# Fitting a nanobody to the helical face of a Bdellovibrionales four-helix bundle

The site on this four-helix bundle protein from Bdellovibrionales mixes exposed aromatic and aliphatic side chains with acids, bases and amides. A binder has to cover the greasy patches while leaving the polar groups between them with either a partner or access to water. The binding labels here rest on scoring of predicted structures, so structures and outcomes alike are computed, not measured.

Target: MARSKHLKIYQDAYHFTRELYRIKLKLPKALKYDLGEQISSSALRMLKGVVVANGSKNKNSSLQVVTLEIEVIWVFLRMLLDLQGISKGEFNLLSERLVEISKQNNNWRSWAKKVDTAVEIV

Starting nanobody: QVQLQESGGGLVQAGGSLRLSCAASERVLQYMVVGWFRQAPGREREFLAQIDSFDGKTYYAESVKDRTTISRDNAKNTVYLEMNNLNADDTGIYFCAAQLVPRGYRASDYDYWGQGTQVTVSS

Co-folded model of the target and the binder:
């Protein structure tokens, strides 16, 4: 099995998570310990989902976790923007990376479903 | 990169209605501000309407607001434009566009563009 750090989706998710933590450290207290904790927890679960998927034969459940965490991250990221906890520049940086992670996750899920269907017939 | 595709264009009789659809290559429209523009021959692109897919908030150009509706179906990853009481001045190429960061209503505020769909209004 390939090591996770060689995958583009892993690199993108890792960089996303690191930038998010950097921003979390600067959040106002009112946002840091609620929204900040929630979005950072979701980012870690997304990253874990990528690592688990890479090391697993059955990738569907871990990639589904990645999908669900991406959806949650979108909501909290926009809420941070609307509450002025992050700038439009910060939102743009994070959201562009999140689009690329989502695209790669969807491609990986499609591939994994094809492989699972072929194996199940045997 | 998000790719947008319009559908629903074609020939329409004056006084009739159109319903255009905008779909994306990725399921990301629900996180974007999506707008519709049109371009008549020799004219600049004209803003018609936009919807913020997060909260459903809409904004319409004054010239068309009384006969135009923009709506979303996030489950289908699709945004719609409906326009009634069409006339010859409505003839043109209709474009779907999207902005990831909410900025404004000008064409320059939009990051992603569809290829456009021709709407022709006959009398």
């Amino acid at each position: 099995m390939a090591r996770s750090k060689h995958l583009k989706i892993y690199q993108d998710a890792y960089h996303f998570t690191r930038e998010l933590y950097r921003i979390k450290l600067k959040l106002p207290k009112a946002l840091k310990y609620d929204l900040g904790e929630q979005i950072s927890s979701s980012a870690l679960r997304m990253l874990k989902g990528v690592v688990v998927a890479n090391g697993s034969k059955n990738k569907n459940s871990s990639l589904q976790v990645v999908t669900l965490e991406i959806e949650v991250i979108w909501v909290f990221l926009r809420m941070l923007l609307d509450l002025q906890g992050i700038s439009k520049g910060e939102f743009n940086l994070l959201s562009e990376r999140l689009v690329e992670i989502s695209k790669q996750n969807n491609n990986w899920r499609s591939w994994a479903k094809k492989v699972d269907t072929a194996v199940e017939i045997v | 990169q998000v790719q947008l595709q319009e559908s629903g264009g074609g020939l329409v009789q004056a006084g009739g209605s159109l319903r255009l659809s905008c779909a994306a290559s990725e399921r990301v429209l629900q996180y974007m501000v999506v707008g519709w523009f049109r371009q008549a021959p020799g004219r600049e692109r004209e803003f018609l309407a936009q919807i913020d897919s997060f909260d459903g908030k809409t904004y319409y150009a004054e010239s068309v607001k009384d006969r135009t509706t923009i709506s979303r179906d996030n489950a289908k990853n699709t945004v719609y434009l409906e326009m009634n009481n069409l006339n010859a001045d409505d003839t043109g190429i209709y474009f779907c566009a999207a902005q990831l960061v909410p900025r404004g209503y000008r064409a320059s505020d939009y990051d992603y563009w569809g290829q456009g769909t021709q709407v022709t209004v006959s009398s």

Numbering is sequential along each chain, with no antibody scheme. Mutations are always in the nanobody, and each design is compared with the template, the best sequence up to that point.

## Design 1: D52Q and L100N

D52 in CDR2 forms a salt bridge with target R78, and L100 in CDR3 rests against target W74, S95 and E96. Predicted affinity falls sharply, with no reliable binding mode. Losing the charge pair, the hydrophobic cover or both could be responsible.

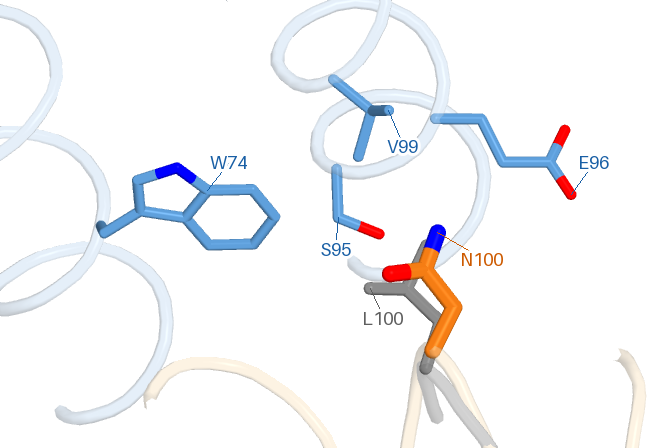
L100N overlaid on the template's pose near W74, S95 and E96, with the old side chain gray, the new one orange and target residues blue. The close-ups each come from a single predicted structure, whose polar contacts are dashed; some don't hold up in repeat predictions, and the text doesn't count them.

## Design 2: L100I, V101I and P102R

In CDR3, L100 meets target W74, S95 and E96, V101 meets K88 and N92, and P102 grazes R78, L81 and K88. The design scores far below the template and cannot be placed confidently. The new arginine may be unwelcome beside basic target residues, or the isoleucines may fit poorly.

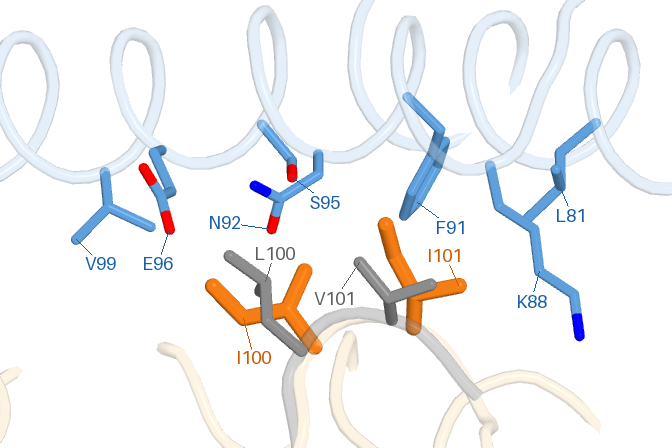
L100I and V101I overlaid on the template's pose near target K88, N92 and E96.

## Design 3: Q30P, V101S and R103K

Q30 in CDR1 has no lasting contact, V101 lies against target K88 and N92, and R103 brushes N92. Predicted binding is improved, and this becomes the template.

S101 hydrogen-bonds to target N92 and touches F91, while P30 and the binder's K103 contribute little direct contact. Elsewhere, R27 gains a salt bridge with target E71, E26 hydrogen-bonds to N106, and L100 shifts from W74 and S95 toward N92. The added polar pairings may explain the gain, but no single mutation can be credited.

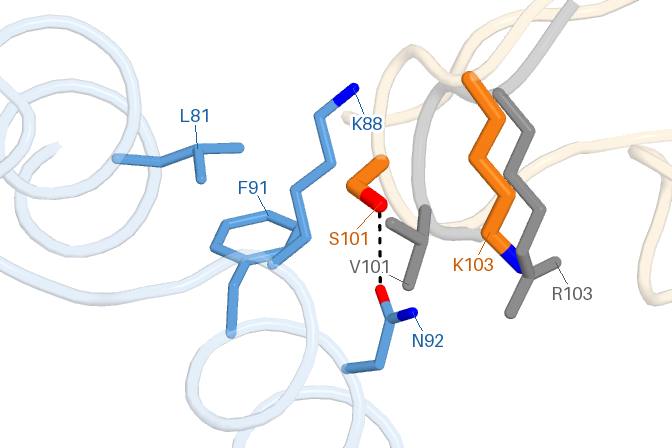
V101S and R103K beside target K88, F91 and N92.

## Design 4: E26L and L100N

E26 in CDR1 contacts target K103 and hydrogen-bonds to N106, while L100 now touches N92 and E96. Predicted binding is greatly reduced, and the pose is uncertain. Changing contacts in two loops at once may be more than this template tolerates.

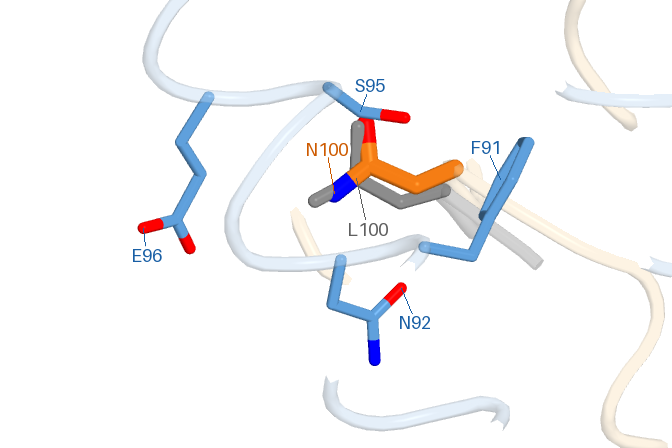
L100N near target F91, N92, S95 and E96.

## Design 5: E26M and Y31I

E26 engages target K103 and N106, and Y31, also in CDR1, leans on W74. Modelled affinity drops steeply, leaving no dependable pose. Isoleucine may be a poor substitute for a ring against tryptophan, though E26M could also contribute.

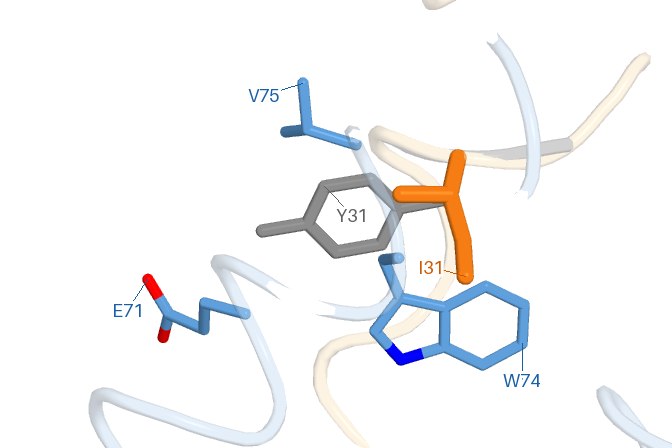
Y31I overlaid on the template's pose near target E71, W74 and V75.

## Design 6: R27Q, Y31R and D55L

R27 pairs with target E71, Y31 contacts W74, and D55 in CDR2 sits at the edge of R78. These mutations are expected to reduce affinity greatly, and the placement is unreliable. Together they remove a ring and two complementary charges, a plausible cause.

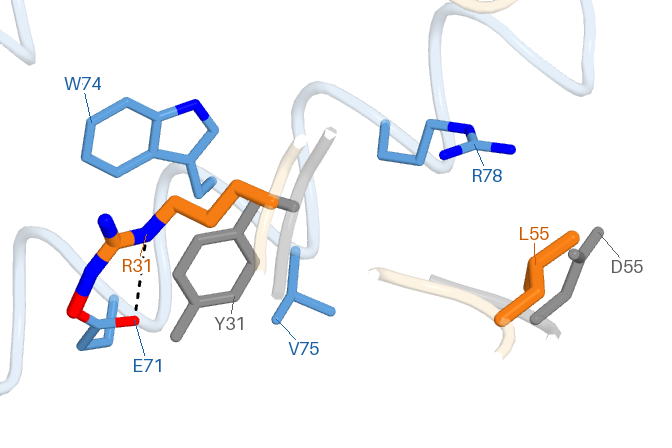
Y31R and D55L near target E71, W74 and R78.

## Design 7: E26Q, F54Y and L100K

E26 meets target K103 and N106, F54 in CDR2 covers V75 and R78, and L100 touches N92 and E96. The result scores well below the template, without a trustworthy pose. An added hydroxyl or charge may be costly to bury, but the effects cannot be separated.

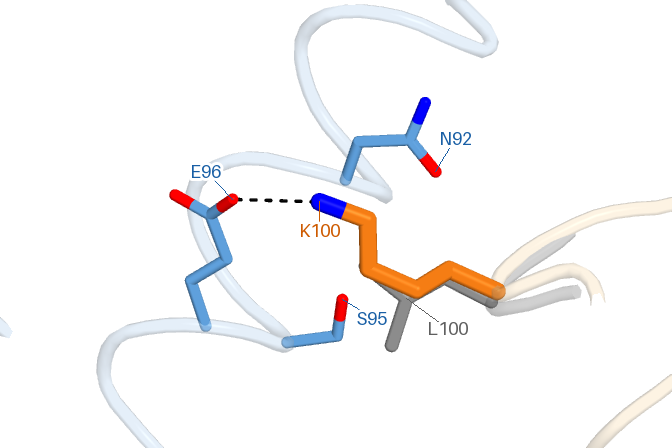
L100K near target N92, S95 and E96.

## Design 8: Y31E, D52F and L100M

Y31 contacts target W74, D52 pairs with R78, and L100 lies by N92 and E96. Predicted affinity falls a long way, and no clear binding mode emerges. Probably R78 loses its counter-charge while the new glutamate sits unfavorably near target E71.

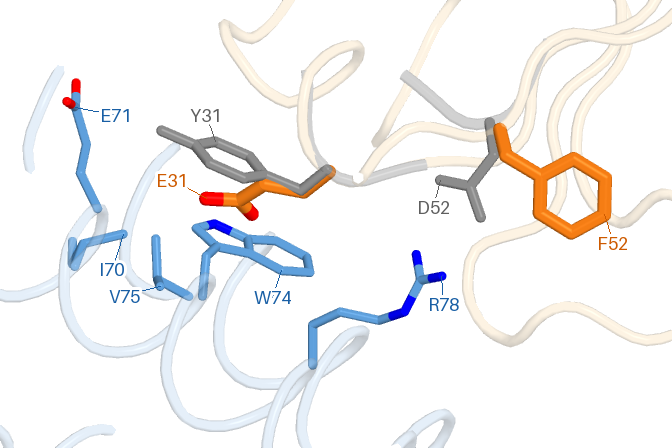
D52F and Y31E overlaid on the template's pose near target E71, W74 and R78.

## Design 9: E26L and S101V

E26 touches target K103 and hydrogen-bonds to N106; S101 touches F91 and hydrogen-bonds to N92. Predicted affinity rises sharply, making this the new template.

L26 lies along target K103 and N106, and the restored V101 contacts K88, F91 and N92. L100 leaves N92 and returns to W74 and S95, Y31 reaches E71, and the binder's Q1 loses its backbone hydrogen bond to target E100. Nonpolar coverage, including the carbon stems of the lysines, seems to outweigh the lost hydrogen bonds. E26L also appears in design 4, so its value likely depends on the accompanying CDR3.

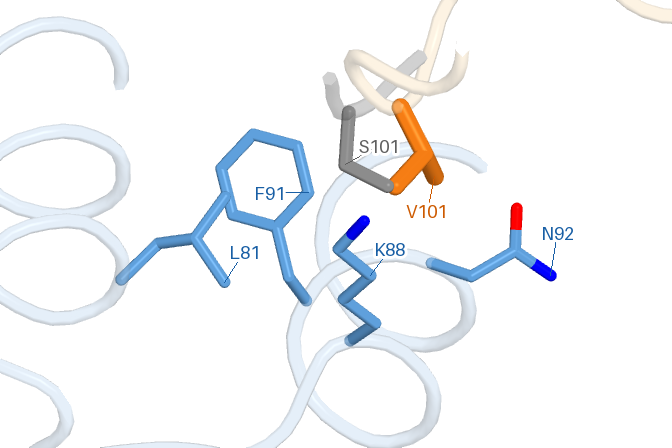
S101V beside target L81, K88, F91 and N92.

## Design 10: D52E and L100P

D52 pairs with target R78, and L100 covers W74, S95 and E96. Predicted binding is much reduced, with no settled pose. Glutamate keeps the charge but may overreach, and proline may distort CDR3.

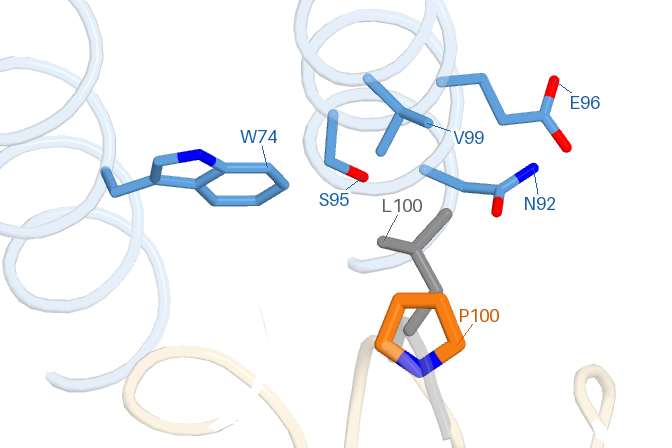
L100P overlaid on the template's pose near target W74, S95 and E96.

## Design 11: Y31V, L100G and V101Y

Y31 contacts target E71 and W74, L100 meets W74, S95 and E96, and V101 meets K88, F91 and N92. This design scores far lower and has no credible placement. It probably uncovers W74 from two sides while crowding the space at F91.

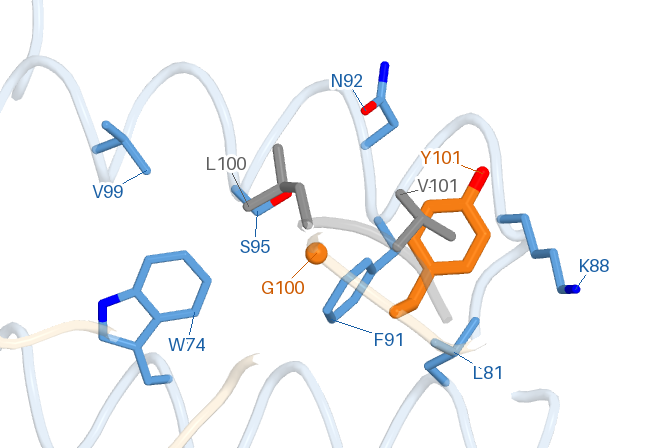
V101Y and L100G overlaid on the template's pose near target W74, K88 and F91.

## Design 12: R27K, Y31H and D52W

R27 and D52 form salt bridges with target E71 and R78 respectively, and Y31 touches E71 and W74. Computed affinity falls steeply, and the pose is unresolved. The first two mutations keep a charge and a ring, but tryptophan cannot replace the acid facing R78, which may be the larger cost.

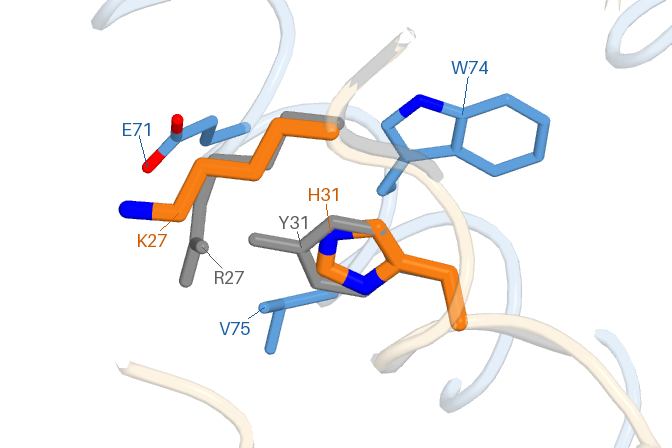
Y31H and R27K overlaid on the template's pose near target E71 and W74.

## Design 13: R27N, F54Q and V101N

R27 pairs with target E71, F54 covers V75 and R78, and V101 contacts K88, F91 and N92. A large loss of affinity is predicted, with no firm pose. Neutral amides likely replace neither the salt bridge nor the nonpolar surface.

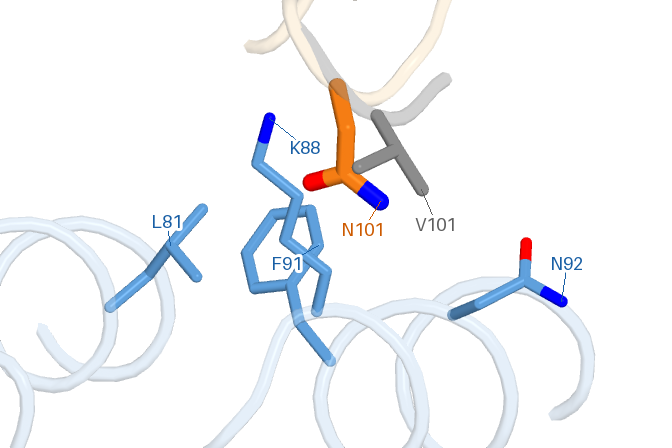
V101N overlaid on the template's pose near target K88, F91 and N92.

## Design 14: V28A and Y31M

V28 in CDR1 just reaches target W74, and Y31 rests against E71 and W74. Predicted binding is strongly reduced, and the placement is doubtful. Both mutations thin the cover over W74, suggesting that a flexible hydrophobic chain is not enough here.

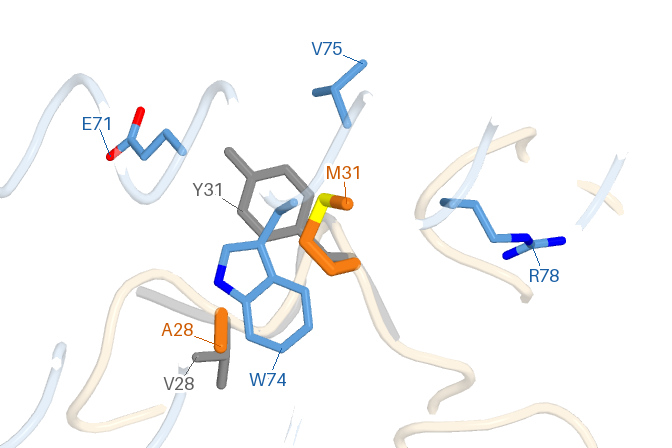
Y31M and V28A overlaid on the template's pose near target E71 and W74.

## Design 15: R27M, Y31R and V101M

R27 pairs with target E71, Y31 meets E71 and W74, and V101 sits by K88, F91 and N92. The design scores far below the template, with no convincing pose. Moving the arginine from position 27 to 31 apparently does not compensate for the lost contacts, though V101M may also matter.

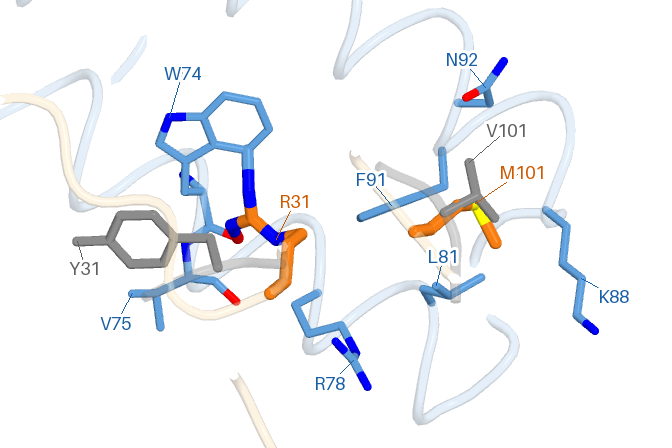
Y31R and V101M near target W74, R78 and F91.

## Design 16: L100N and P102N

L100 contacts target W74, S95 and E96, and the backbone of P102 hydrogen-bonds to K88. The pair is expected to enhance affinity, and the design becomes the template.

N100 hydrogen-bonds to target N92 and touches S95, while N102 keeps the backbone bond to K88. The binder's V28 settles against W74 and its V2 against V99, although D111 comes close to the like-charged target E96. L100N is also in designs 1 and 4, so context matters. Design 4 differs from this one only in having S101 and P102, which suggests that these neighbors determine whether the amide is well placed.

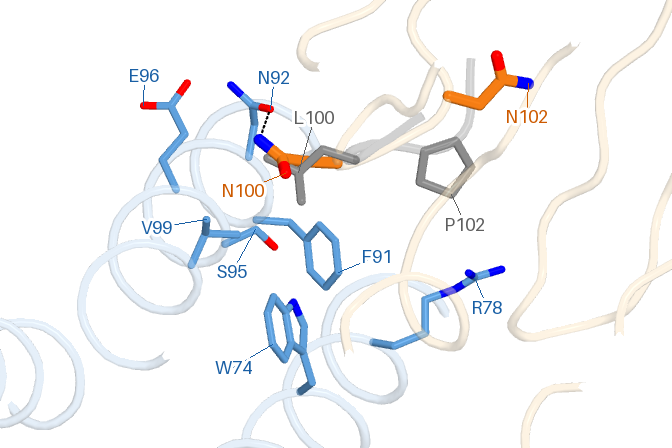
L100N and P102N near target F91, N92 and S95.

## Design 17: Y31F, N100Y and N102W

Y31 hydrogen-bonds to target E71 and contacts W74, N100 hydrogen-bonds to N92, and N102 bonds through its backbone to K88. Predicted affinity falls.

F31 still touches target E71 and W74, Y100 spreads from W74 and N92 to V99, and W102 keeps the backbone bond. The hydrogen bonds to E71 and N92 are gone, however, as is V2's contact with V99. Broader coverage and relief of the D111–E96 repulsion apparently do not repay these losses.

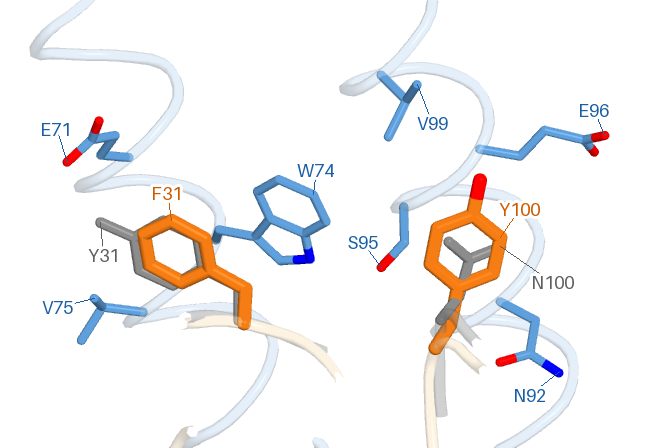
N100Y and Y31F near target E71, W74, N92 and V99.

## Design 18: D52G, K103R and Y112I

D52 pairs with target R78. In CDR3, the binder's K103 grazes target N92, and Y112 grazes E96 and V99. Predicted binding is greatly reduced, and no reliable pose remains. The lost salt bridge is the likeliest cause, since the other contacts are marginal, but it is not isolated.

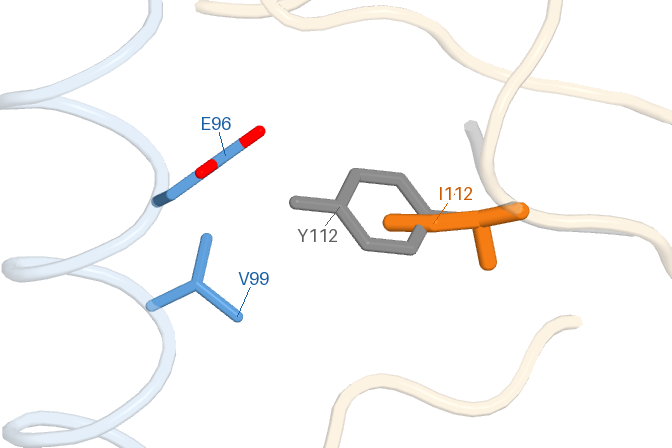
Y112I overlaid on the template's pose near target E96 and V99.

## The final sequence

Design 16 is the best overall. It carries E26L, Q30P, L100N, P102N and R103K, scores far above the starting nanobody, and has a confidently predicted interface.

Final nanobody: QVQLQESGGGLVQAGGSLRLSCAASLRVLPYMVVGWFRQAPGREREFLAQIDSFDGKTYYAESVKDRTTISRDNAKNTVYLEMNNLNADDTGIYFCAAQNVNKGYRASDYDYWGQGTQVTVSS

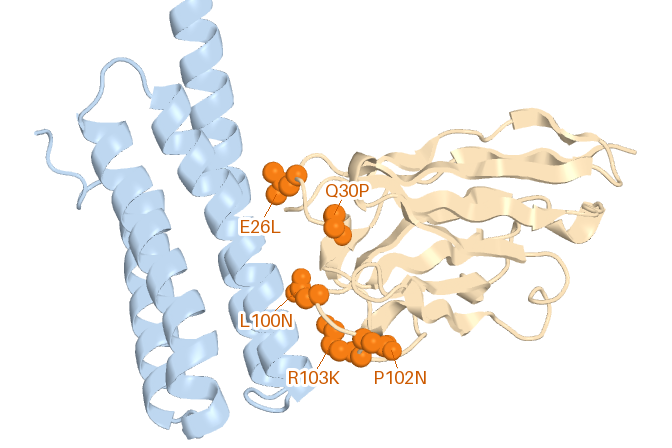
The final complex, with the target pale blue, the binder pale orange and side chains that differ from the start as orange spheres.

## What this target wants

The predictions favor complementary charges at two points: the binder's R27 against target E71, and D52, supported by D55, against target R78. Between them, they favor rings, with Y31 covering target W74 alongside V28 and hydrogen-bonding to E71, and F54 lying over V75 and R78. Every design that replaces R27, Y31, D52 or F54 scores lower, though always with other mutations present.

Elsewhere, the models prefer leucine at binder position 26, along target S102, K103 and N106, and a compact valine at 101, against K88 and F91. Position 100 accepts leucine, or an asparagine bonded to target N92 when V101 and N102 follow it. Position 102 holds K88 through its backbone.

The predictions argue against removing the salt bridges, stripping cover from W74, or trading well-placed hydrogen bonds for bulk. They also warn against discarding a mutation on the evidence of one combination.